The target is 3-dehydroquinate dehydratase, or possibly one domain of it. Its binding site combines helical surfaces with neighbouring loops, and the binder is an antibody Fv.

Target sequence: MCILILRGPQADPAPLAPMQLPECAGRALRTLACADVDSLIAELHAAGGDAEVELVLLDSGDLPLSERSCALALRAAVDALPTPYIELHTDSDQELEPWLHAQHAPLAVVITPHDALRAYAMSLGIAARCLPSMHAPLRVAA

Starting design: VH: QVQLVQSGAEVKKPGASVKVSCKASGYDSKYSDIHWVRQAPGQRPEWMGWIFFLNGGTKYSQKFQDRVNLTRDTSASTVFMELINLRFEDTAIYYCIRLYFEAPWGQGTLVTVSS VL: EIVLTQSPLSLPVTLGQPASISCRSSQDLQRFGVPAMLNWFQQRPGQSPRRLIYKASNRDSGVPDRFSGSGSGTDFTLRISRVEAEDIGVYYCMQDLQYPLTFGQGTRLEIK

In silico complex, binder last:
């Protein structure tokens, strides 16, 4: 079971600290940096069918959402997600809702200008509070 | 509004292969993920896999992954499903589907495998 | 693989009367904070399937109000409040929570 971090092509340079964070609520952290918006949309669809993915952190950056076909395609991918997701924004203030009007609202929108480490820390903290406790990996100490 | 138009019915012998086309039309066709299912007579539909049209990314059902290949031609707005080493139990109607928004299905392509 | 089990498999009904179709999943179809990923399709004789309901209870555009979906977790129901002649066909539930996508066995709705 994992939390999937999807990074858009215009997302700020990845902070190393989120890659080194401990497990979040017993879940592994998996990061995919997408080369373009098309790959981001494809990875959202792939995550939608992945039984191991429990939550998506979407670090979208600037996306070409003024192109209507792109906005509709991203909305479709978001609306098809069977998991909650969190939007992260650091140096971009391009929140998705004004462009997508997705029916699948994010669990949270985290905006920390120029502070990607805080964005990831806050987002993982929210995920830990909202995801059900995973008792299957918990071992009872004898 | 979005239409999926498939190629015509095919009759094949056991051991042959078949390639079914699915042409997407409509405003967001380049961003479509196209799923393929088949339905044998009197049976439930069975998912075979999907392809993301723009980058060609695919995911296959484990049952079919050794025999099915999904490809696309971006200039023709068309995806293709190829099934190799056909058997009698592969006789079915094959559908291409876009599963979000209106969830349109293609009209279906009957593939008959007989000797 | 998620197994979906429909009941009944055959449903004879009188025109104007309600009909109810059950779908039971081998696994919970609802993840935290998200509606259950259960869909209902109608297949009229000789036609491609048509989606009626997505995410357990949302009607697709153009689907008559007499169709409704309900349920959560592992138990789901499609209801037709007043059956019409055009409703004849086979109804399938389908889950899109995870790959492979899977369908129920189908329920054949027939007019008595």
């Amino acid at each position: 079971m994992c939390i999937l971090i999807l990074r858009g092509p215009q997302a700020d340079p990845a902070p190393l600290a989120p890659m080194q964070l401990p497990e979040c609520a017993g879940r592994a952290l998996r990061t995919l940096a997408c080369a373009d918006v098309d790959s981001l949309i494809a990875e959202l669809h792939a995550a939608g069918g992945d039984a191991e993915v429990e939550l998506v952190l979407l670090d979208s950056g600037d996306l070409p959402l003024s192109e209507r076909s792109c906005a509709l395609a991203l909305r479709a991918a978001v609306d098809a997600l069977p998991t909650p997701y969190i939007e992260l924004h650091t140096d971009s203030d391009q929140e998705l809702e004004p462009w997508l009007h997705a029916q699948h609202a994010p669990l949270a929108v985290v905006i920390t200008p120029h502070d990607a480490l805080r964005a990831y820390a806050m987002s993982l903290g929210i995920a830990a509070r909202c995801l059900p406790s995973m008792h299957a990996p918990l071992r009872v100490a004898a | 509004q979005v239409q999926l138009v498939q190629s015509g019915a095919e009759v094949k012998k056991p051991g042959a292969s078949v390639k079914v086309s699915c042409k997407a039309s409509g405003y967001d066709s380049k961003y479509s993920d196209i799923h393929w299912v088949r339905q044998a007579p009197g049976q439930r539909p069975e998912w075979m896999g999907w392809i993301f049209f723009l980058n060609g990314g695919t995911k296959y059902s484990q049952k079919f992954q050794d025999r099915v290949n999904l490809t696309r031609d971006t200039s023709a707005s068309t995806v293709f499903m190829e099934l190799i080493n056909l058997r009698f139990e592969d006789t079915a109607i094959y559908y291409c589907i876009r599963l979000y928004f209106e969830a349109p299905w293609g009209q279906g392509t009957l593939v008959t495998v007989s000797s | 693989e998620i197994v979906l089990t429909q009941s009944p498999l055959s449903l004879p009904v009188t025109l104007g009367q309600p009909a109810s179709i059950s779908c039971r999943s081998s696994q919970d179809l609802q993840r935290f904070g998200v509606p259950a990923m259960l869909n209902w399709f109608q297949q009229r004789p000789g036609q491609s399937p048509r989606r009626l309901i997505y995410k357990a209870s949302n009607r697709d555009s153009g689907v008559p109000d007499r169709f409704s979906g309900s349920g959560s977790g592992t138990d789901f129901t499609l209801r037709i409040s007043r059956v019409e002649a055009e409703d004849i066909g086979v109804y399938y539930c389908m889950q899109d929570l995870q790959y492979p996508l899977t369908f129920g066995q189908g329920t054949r709705l027939e007019i008595k």

Binding changes and structures alike come from computation, not from the lab. Residues marked H: or L: belong to the binder's heavy or light chain, numbered sequentially along each, while unprefixed residues are the target's. Each round is compared with the baseline, the best design so far, and its swaps carry forward only if it becomes the new baseline.

## Round 1: H:Tyr31

H:Tyr31 in CDR-H1 rests against Ile41, Ser69, Cys70 and Ala73. What does H:Tyr31→Glu do to predicted affinity?

It lowers it sharply, and no reliable binding arrangement emerges. A charged carboxylate is probably a poor substitute for a ring on this largely nonpolar patch.

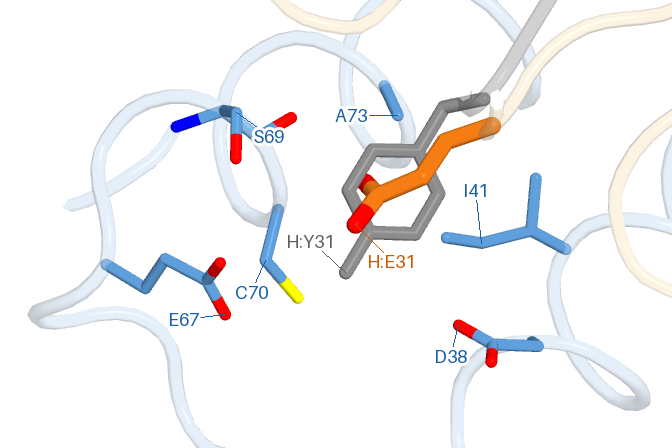
H:Tyr31→Glu is overlaid on the baseline pose near Ile41, Ser69 and Ala73, with the old side chain gray, the new one orange and target residues blue. Only one of the repeated predictions is pictured each time, with dashes for its possible hydrogen bonds; the discussion ignores those that don't recur across predictions.

## Round 2: L:Arg31 and L:Gln98

L:Arg31 in CDR-L1 hydrogen-bonds to the Val53 backbone and touches Thr83, while L:Gln98 in CDR-L3 touches Ala51. Are L:Arg31→Ile and L:Gln98→Ser together a predicted improvement or a regression?

A large regression, leaving the placement uncertain. Isoleucine's side chain cannot donate a hydrogen bond and serine has less reach, so either could be responsible.

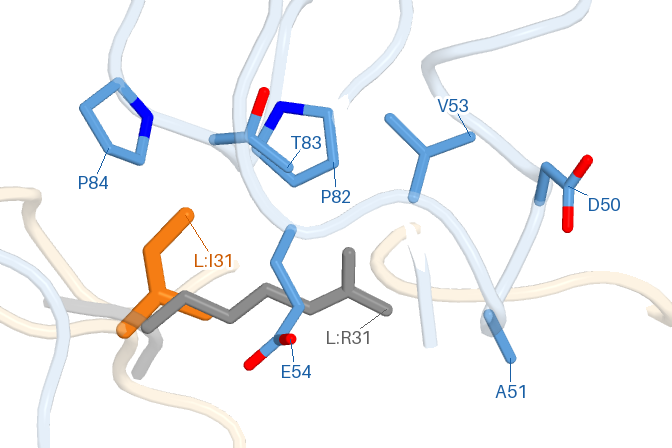
L:Arg31→Ile is overlaid on the baseline pose near Val53 and Thr83.

## Round 3: H:Phe101 and L:Gln98

H:Phe101 in CDR-H3 leans on Ala76, and L:Gln98 on Ala51. Is H:Phe101→Pro with L:Gln98→Glu a predicted upgrade?

Yes, an upgrade, and the new baseline. H:Pro101 only grazes Leu72 and Ala76, and L:Glu98 has no lasting contact, but the Fv shifts. H:Lys30 gains a salt bridge to Asp38, H:Tyr100 reaches Ala80, and L:Pro35 meets His104. Packing is lost between H:Tyr27 and Leu72, H:Trp50 and His45, and L:Arg31 and Thr83. The benefit likely comes from this reseating, which cannot be assigned to one swap.

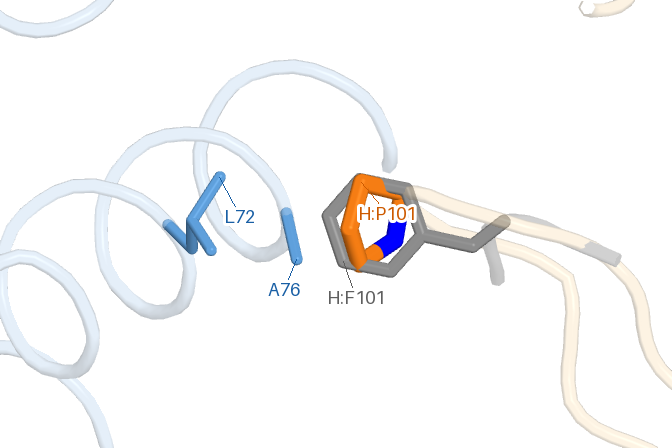
H:Phe101→Pro is shown with Leu72 and Ala76.

## Round 4: H:Leu54 and L:Asp28

H:Leu54 in CDR-H2 lies against Asp38, while L:Asp28 in CDR-L1 has no regular partner on the target. Do H:Leu54→Glu and L:Asp28→Asn strengthen predicted binding?

No, it gets much weaker, with no dependable pose. Repulsion between the new glutamate and Asp38 is plausible, though the light-chain swap may contribute.

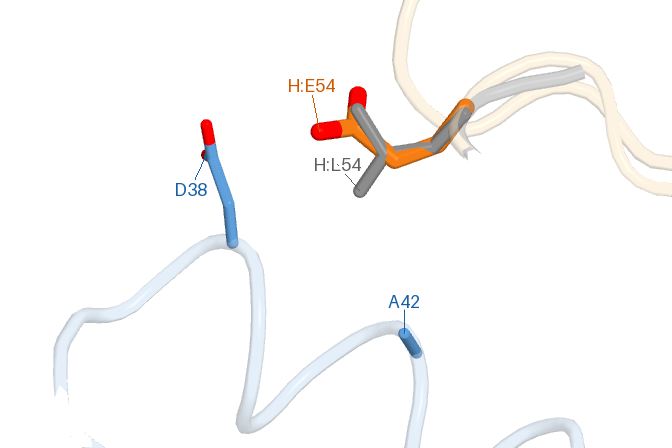
H:Leu54→Glu is overlaid on the baseline pose beside Asp38 and Ala42.

## Round 5: H:Tyr31 and L:Asn58

H:Tyr31 now hydrogen-bonds to Asp38 and packs against it, Ile41 and Ala73. L:Asn58 in CDR-L2 brushes Gln103. Is modelled binding weaker or stronger with H:Tyr31→His and L:Asn58→Asp?

Much weaker, and the Fv finds no convincing position. Histidine is shorter and more polar than tyrosine, so it may struggle both to cover the patch and to reach Asp38. That fits round 1, although the aspartate's effect cannot be separated.

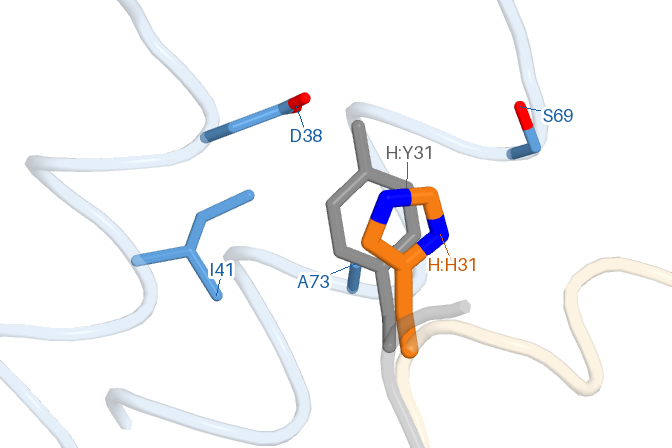
H:Tyr31→His is overlaid on the baseline pose among Asp38, Ile41, Ser69 and Ala73.

## Round 6: H:Leu54 and L:Arg31

H:Leu54 touches Asp38, and L:Arg31 now just skims Pro82. What do H:Leu54→Ile and L:Arg31→Leu do to expected affinity?

They lower it greatly, and the docking becomes uncertain. Isoleucine branches nearer the backbone and may fit differently, while leucine removes a positive charge. The modest original contacts do not explain so large a drop.

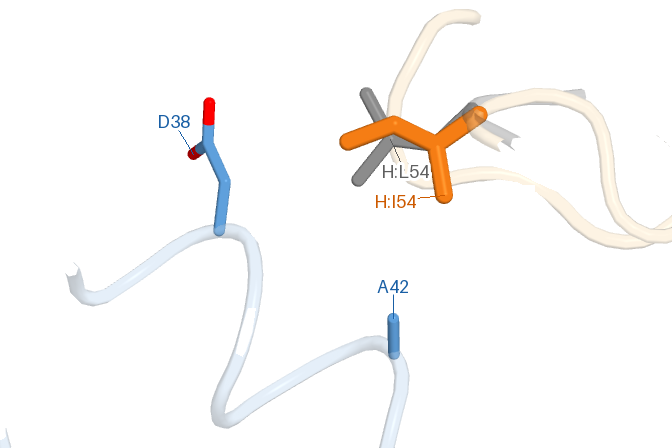
H:Leu54→Ile is overlaid on the baseline pose beside Asp38 and Ala42.

## Round 7: L:Met37

L:Met37 in CDR-L1 lightly touches Asp79, Ala80 and Leu81. For predicted binding, is L:Met37→Trp an improvement or a regression?

A severe regression, without a trustworthy pose. Methionine is slim and flexible, and a rigid double ring probably needs more room than this spot offers.

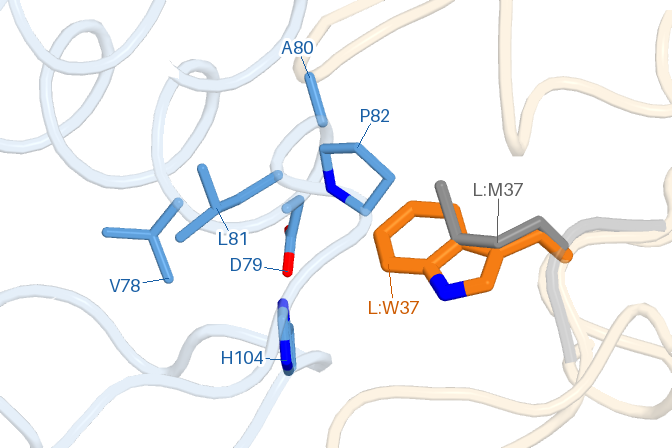
L:Met37→Trp is overlaid on the baseline pose near Asp79, Ala80 and Leu81.

## Round 8: L:Arg31 and L:Tyr99

L:Arg31 skims Pro82, and L:Tyr99 in CDR-L3 rests on Gly49. Is L:Arg31→Leu with L:Tyr99→Asp an expected upgrade?

No, a steep downgrade, with no clear placement. Leucine is shared with round 6, which makes it a suspect. The aspartate could also be unwelcome, since the target's acidic Asp50 adjoins Gly49.

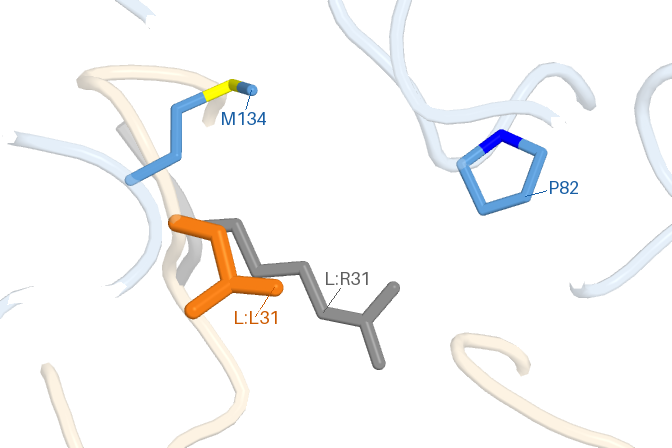
L:Arg31→Leu is overlaid on the baseline pose with Pro82 and Met134.

## Round 9: H:Tyr27 and L:Leu97

H:Tyr27 in CDR-H1 grazes Leu72 and Ala73, while L:Leu97 in CDR-L3 sits against Pro82. Do H:Tyr27→Phe and L:Leu97→Phe strengthen modelled binding?

No, it weakens greatly, and the pose is unreliable. The larger side chain may crowd Pro82, though the loss of tyrosine's hydroxyl could also matter.

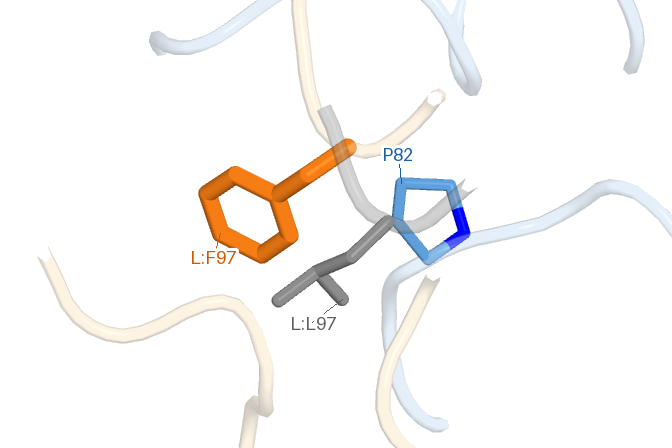
L:Leu97→Phe is shown beside Pro82.

## Round 10: L:Val34

L:Val34 in CDR-L1 nestles against Pro82, Thr83 and Pro84. Is predicted binding weaker or stronger with L:Val34→Ile?

Neither: it stays about the same, so valine remains. Isoleucine keeps those contacts and also reaches His104. The site seems to accept one more carbon on a branched, nonpolar side chain without rewarding it.

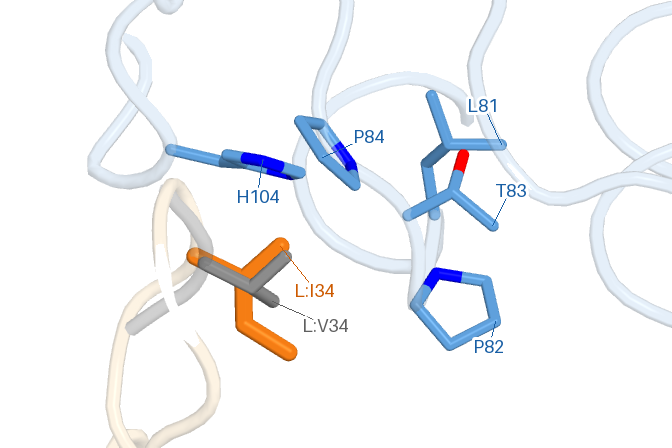
L:Val34→Ile is shown against Pro82, Thr83, Pro84 and His104.

## Round 11: L:Arg31 and L:Pro35

L:Arg31 skims Pro82, and nearby L:Pro35 lies against His104. What do L:Arg31→Asn and L:Pro35→Arg do to computed affinity?

They lower it steeply, leaving no credible arrangement. Replacing proline may loosen CDR-L1 while putting a bulky side chain against His104. Shortening and neutralising L:Arg31 could be costly too.

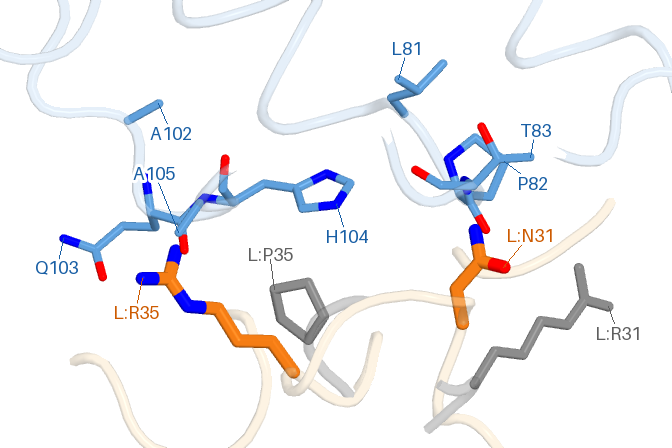
L:Pro35→Arg and L:Arg31→Asn are overlaid on the baseline pose near Pro82, Gln103 and His104.

## Round 12: L:Phe32 and L:Pro35

L:Phe32 in CDR-L1 covers Leu107, Cys130 and Met134, while L:Pro35 meets His104. Are L:Phe32→Leu and L:Pro35→Gly a predicted improvement or a regression?

A major regression, with the binding position in doubt. Glycine removes proline's packing surface and frees the backbone, which may unsettle the loop. This pair alone cannot show whether leucine plays a part.

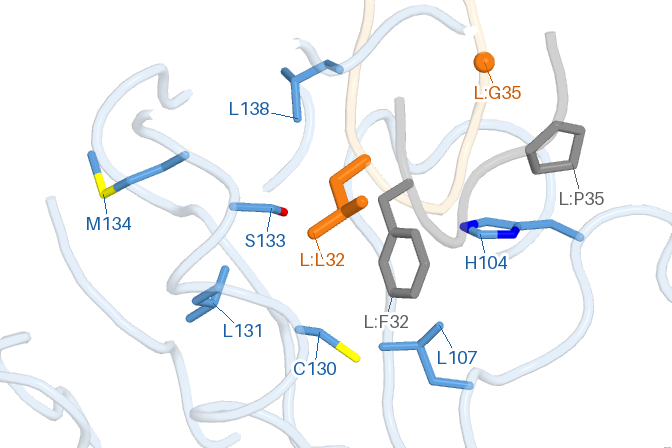
L:Phe32→Leu and L:Pro35→Gly are shown with His104, Leu107, Cys130 and Met134.

## Round 13: H:Lys59 and H:Pro101

H:Lys59 in CDR-H2 brushes Gly49, and H:Pro101 grazes Leu72 and Ala76. Is H:Lys59→Val with H:Pro101→Glu a modelled upgrade?

No, a large downgrade, and no firm pose appears. Glutamate brings charge to a nonpolar spot and may reshape CDR-H3, while valine removes a positive charge near an acidic stretch of the target. Either might account for the loss.

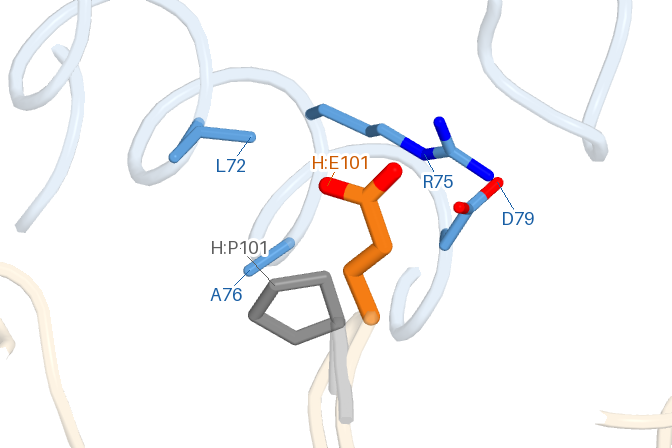
H:Pro101→Glu is overlaid on the baseline pose near Leu72, Arg75, Ala76 and Asp79.

## Round 14: L:Tyr99

L:Tyr99 rests on Gly49. Does L:Tyr99→Arg strengthen predicted binding?

Yes, it does, and this variant becomes the baseline. Arginine still lies against Gly49, and H:Trp50 regains its contact with His45. Positive charge may suit the neighbourhood of Asp50, consistent with the aspartate variant in round 8, although no salt bridge appears.

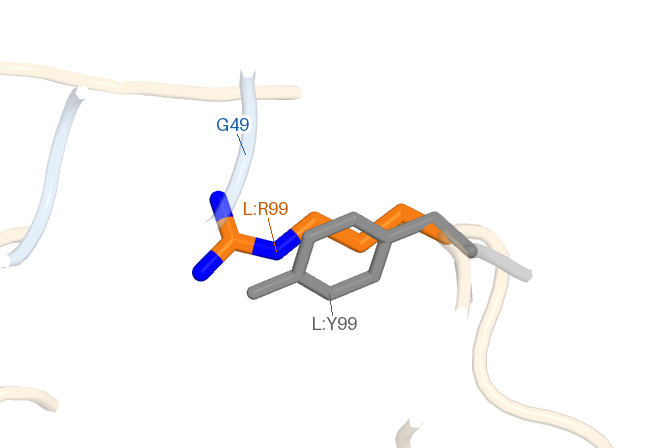
L:Tyr99→Arg is shown beside Gly49.

## Round 15: H:Gly57 and L:Phe32

H:Gly57 in CDR-H2 makes no consistent target contact, and L:Phe32 now touches Leu107 and Cys130. Is expected binding weaker or stronger with H:Gly57→Ala and L:Phe32→Leu?

Stronger, so both swaps join the baseline. L:Leu32 keeps only Cys130, H:Ala57 stays clear of the target, and L:Met37 settles against Ala80. Alanine might stiffen its loop, or leucine might let CDR-L1 sit better, but the contacts do not decide it. Leucine's acceptance here points to glycine as the likelier problem in round 12, though the baseline differed.

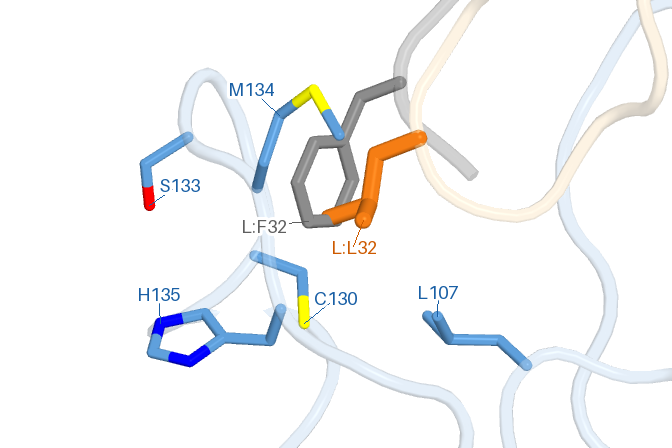
L:Phe32→Leu is shown near Leu107, Cys130 and Met134.

## Round 16: H:Lys30 and H:Arg98

H:Lys30 in CDR-H1 forms a salt bridge with Asp38, while H:Arg98 in CDR-H3 has no stable target contact. What do H:Lys30→Tyr and H:Arg98→Phe do to predicted affinity?

They lower it. Neither new ring engages the target steadily, and the H:Trp50 contact with His45 and the L:Met37 contact with Ala80 disappear. The lost salt bridge is a likely cause, but phenylalanine could also disturb CDR-H3.

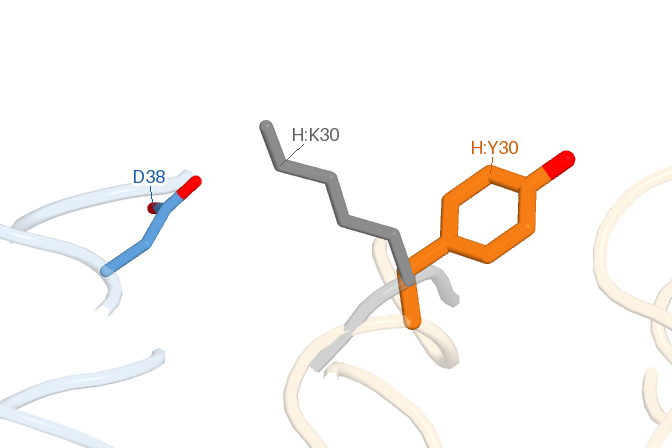
H:Lys30→Tyr is shown with Asp38.

## Round 17: L:Lys55

L:Lys55 in CDR-L2 hydrogen-bonds to the Asp79 backbone and lies against Asp79 and Gln103. Is L:Lys55→Arg a predicted improvement or a regression?

A large regression. Arginine bonds to the backbones of both Asp79 and Leu81 and touches His104, while H:Pro101 gains packing on Ala76 and L:Met37 on Pro82. However, L:Arg31 loses a hydrogen bond to the Pro82 backbone, L:Gly33 loses its backbone bond to His104, and L:Pro35 leaves His104. The broader side chain seems to gain its own contacts by displacing CDR-L1.

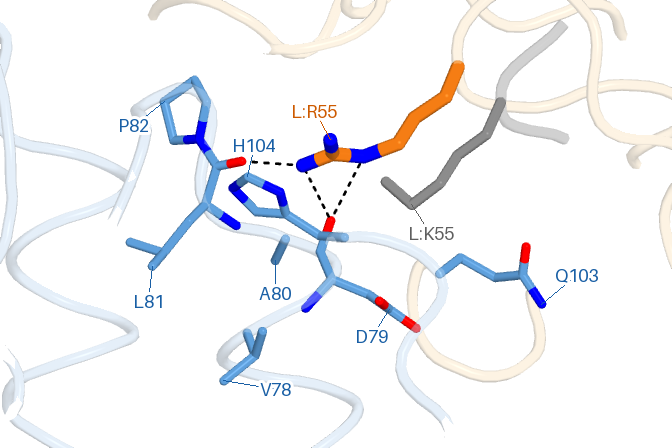
L:Lys55→Arg is shown among Asp79, Leu81, Gln103 and His104.

## The resulting design

The best design is the one from round 15, carrying H:Gly57→Ala, H:Phe101→Pro, L:Phe32→Leu, L:Gln98→Glu and L:Tyr99→Arg. Its predicted binding is far better than the starting design's, and its interface is modelled with confidence.

Final design: VH: QVQLVQSGAEVKKPGASVKVSCKASGYDSKYSDIHWVRQAPGQRPEWMGWIFFLNGATKYSQKFQDRVNLTRDTSASTVFMELINLRFEDTAIYYCIRLYPEAPWGQGTLVTVSS VL: EIVLTQSPLSLPVTLGQPASISCRSSQDLQRLGVPAMLNWFQQRPGQSPRRLIYKASNRDSGVPDRFSGSGSGTDFTLRISRVEAEDIGVYYCMQDLERPLTFGQGTRLEIK

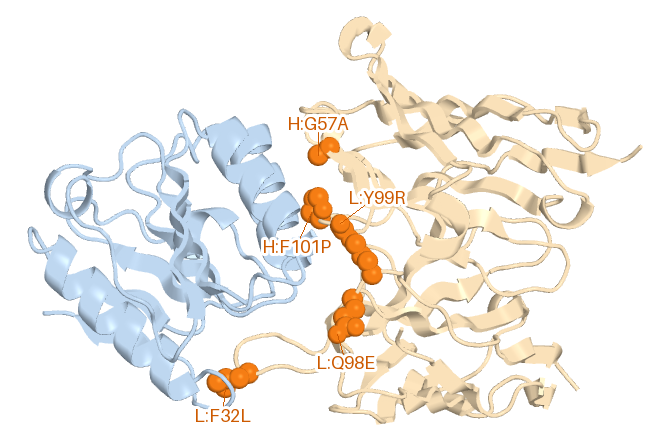
The whole final complex shows the target in pale blue, the binder in pale orange and the changed side chains as orange spheres.

## What the target wants

On the helical face, the predictions favor serving Asp38 with a positive charge at H:Lys30, a hydroxyl at H:Tyr31 and nonpolar packing from H:Leu54. The H:Tyr31 ring also covers Ile41 and Ala73. The aromatics H:Trp50 and H:Phe52 meet His45, and H:Tyr100 spans Ala76, Asp79 and Ala80, though these three were never varied.

Around Pro82 and His104, they favor modest nonpolar side chains: valine or isoleucine at L:34, L:Pro35, flexible L:Met37 and L:Leu97. L:Leu32 suffices against Cys130. Backbone hydrogen bonds come from L:Lys55, preferred over arginine, and from L:Arg31, whose replacements all fared badly, though always alongside another swap. Arginine is favored over tyrosine at L:99, while H:Pro101, L:Glu98 and H:Ala57 are supported only as members of pairs.

The predictions argue against acidic side chains facing Asp38 or its nonpolar neighbours, extra bulk at L:37 or L:55, and swaps that pull CDR-L1 away from His104. An added contact is not enough by itself, and what the neighbouring loops keep appears to matter at least as much.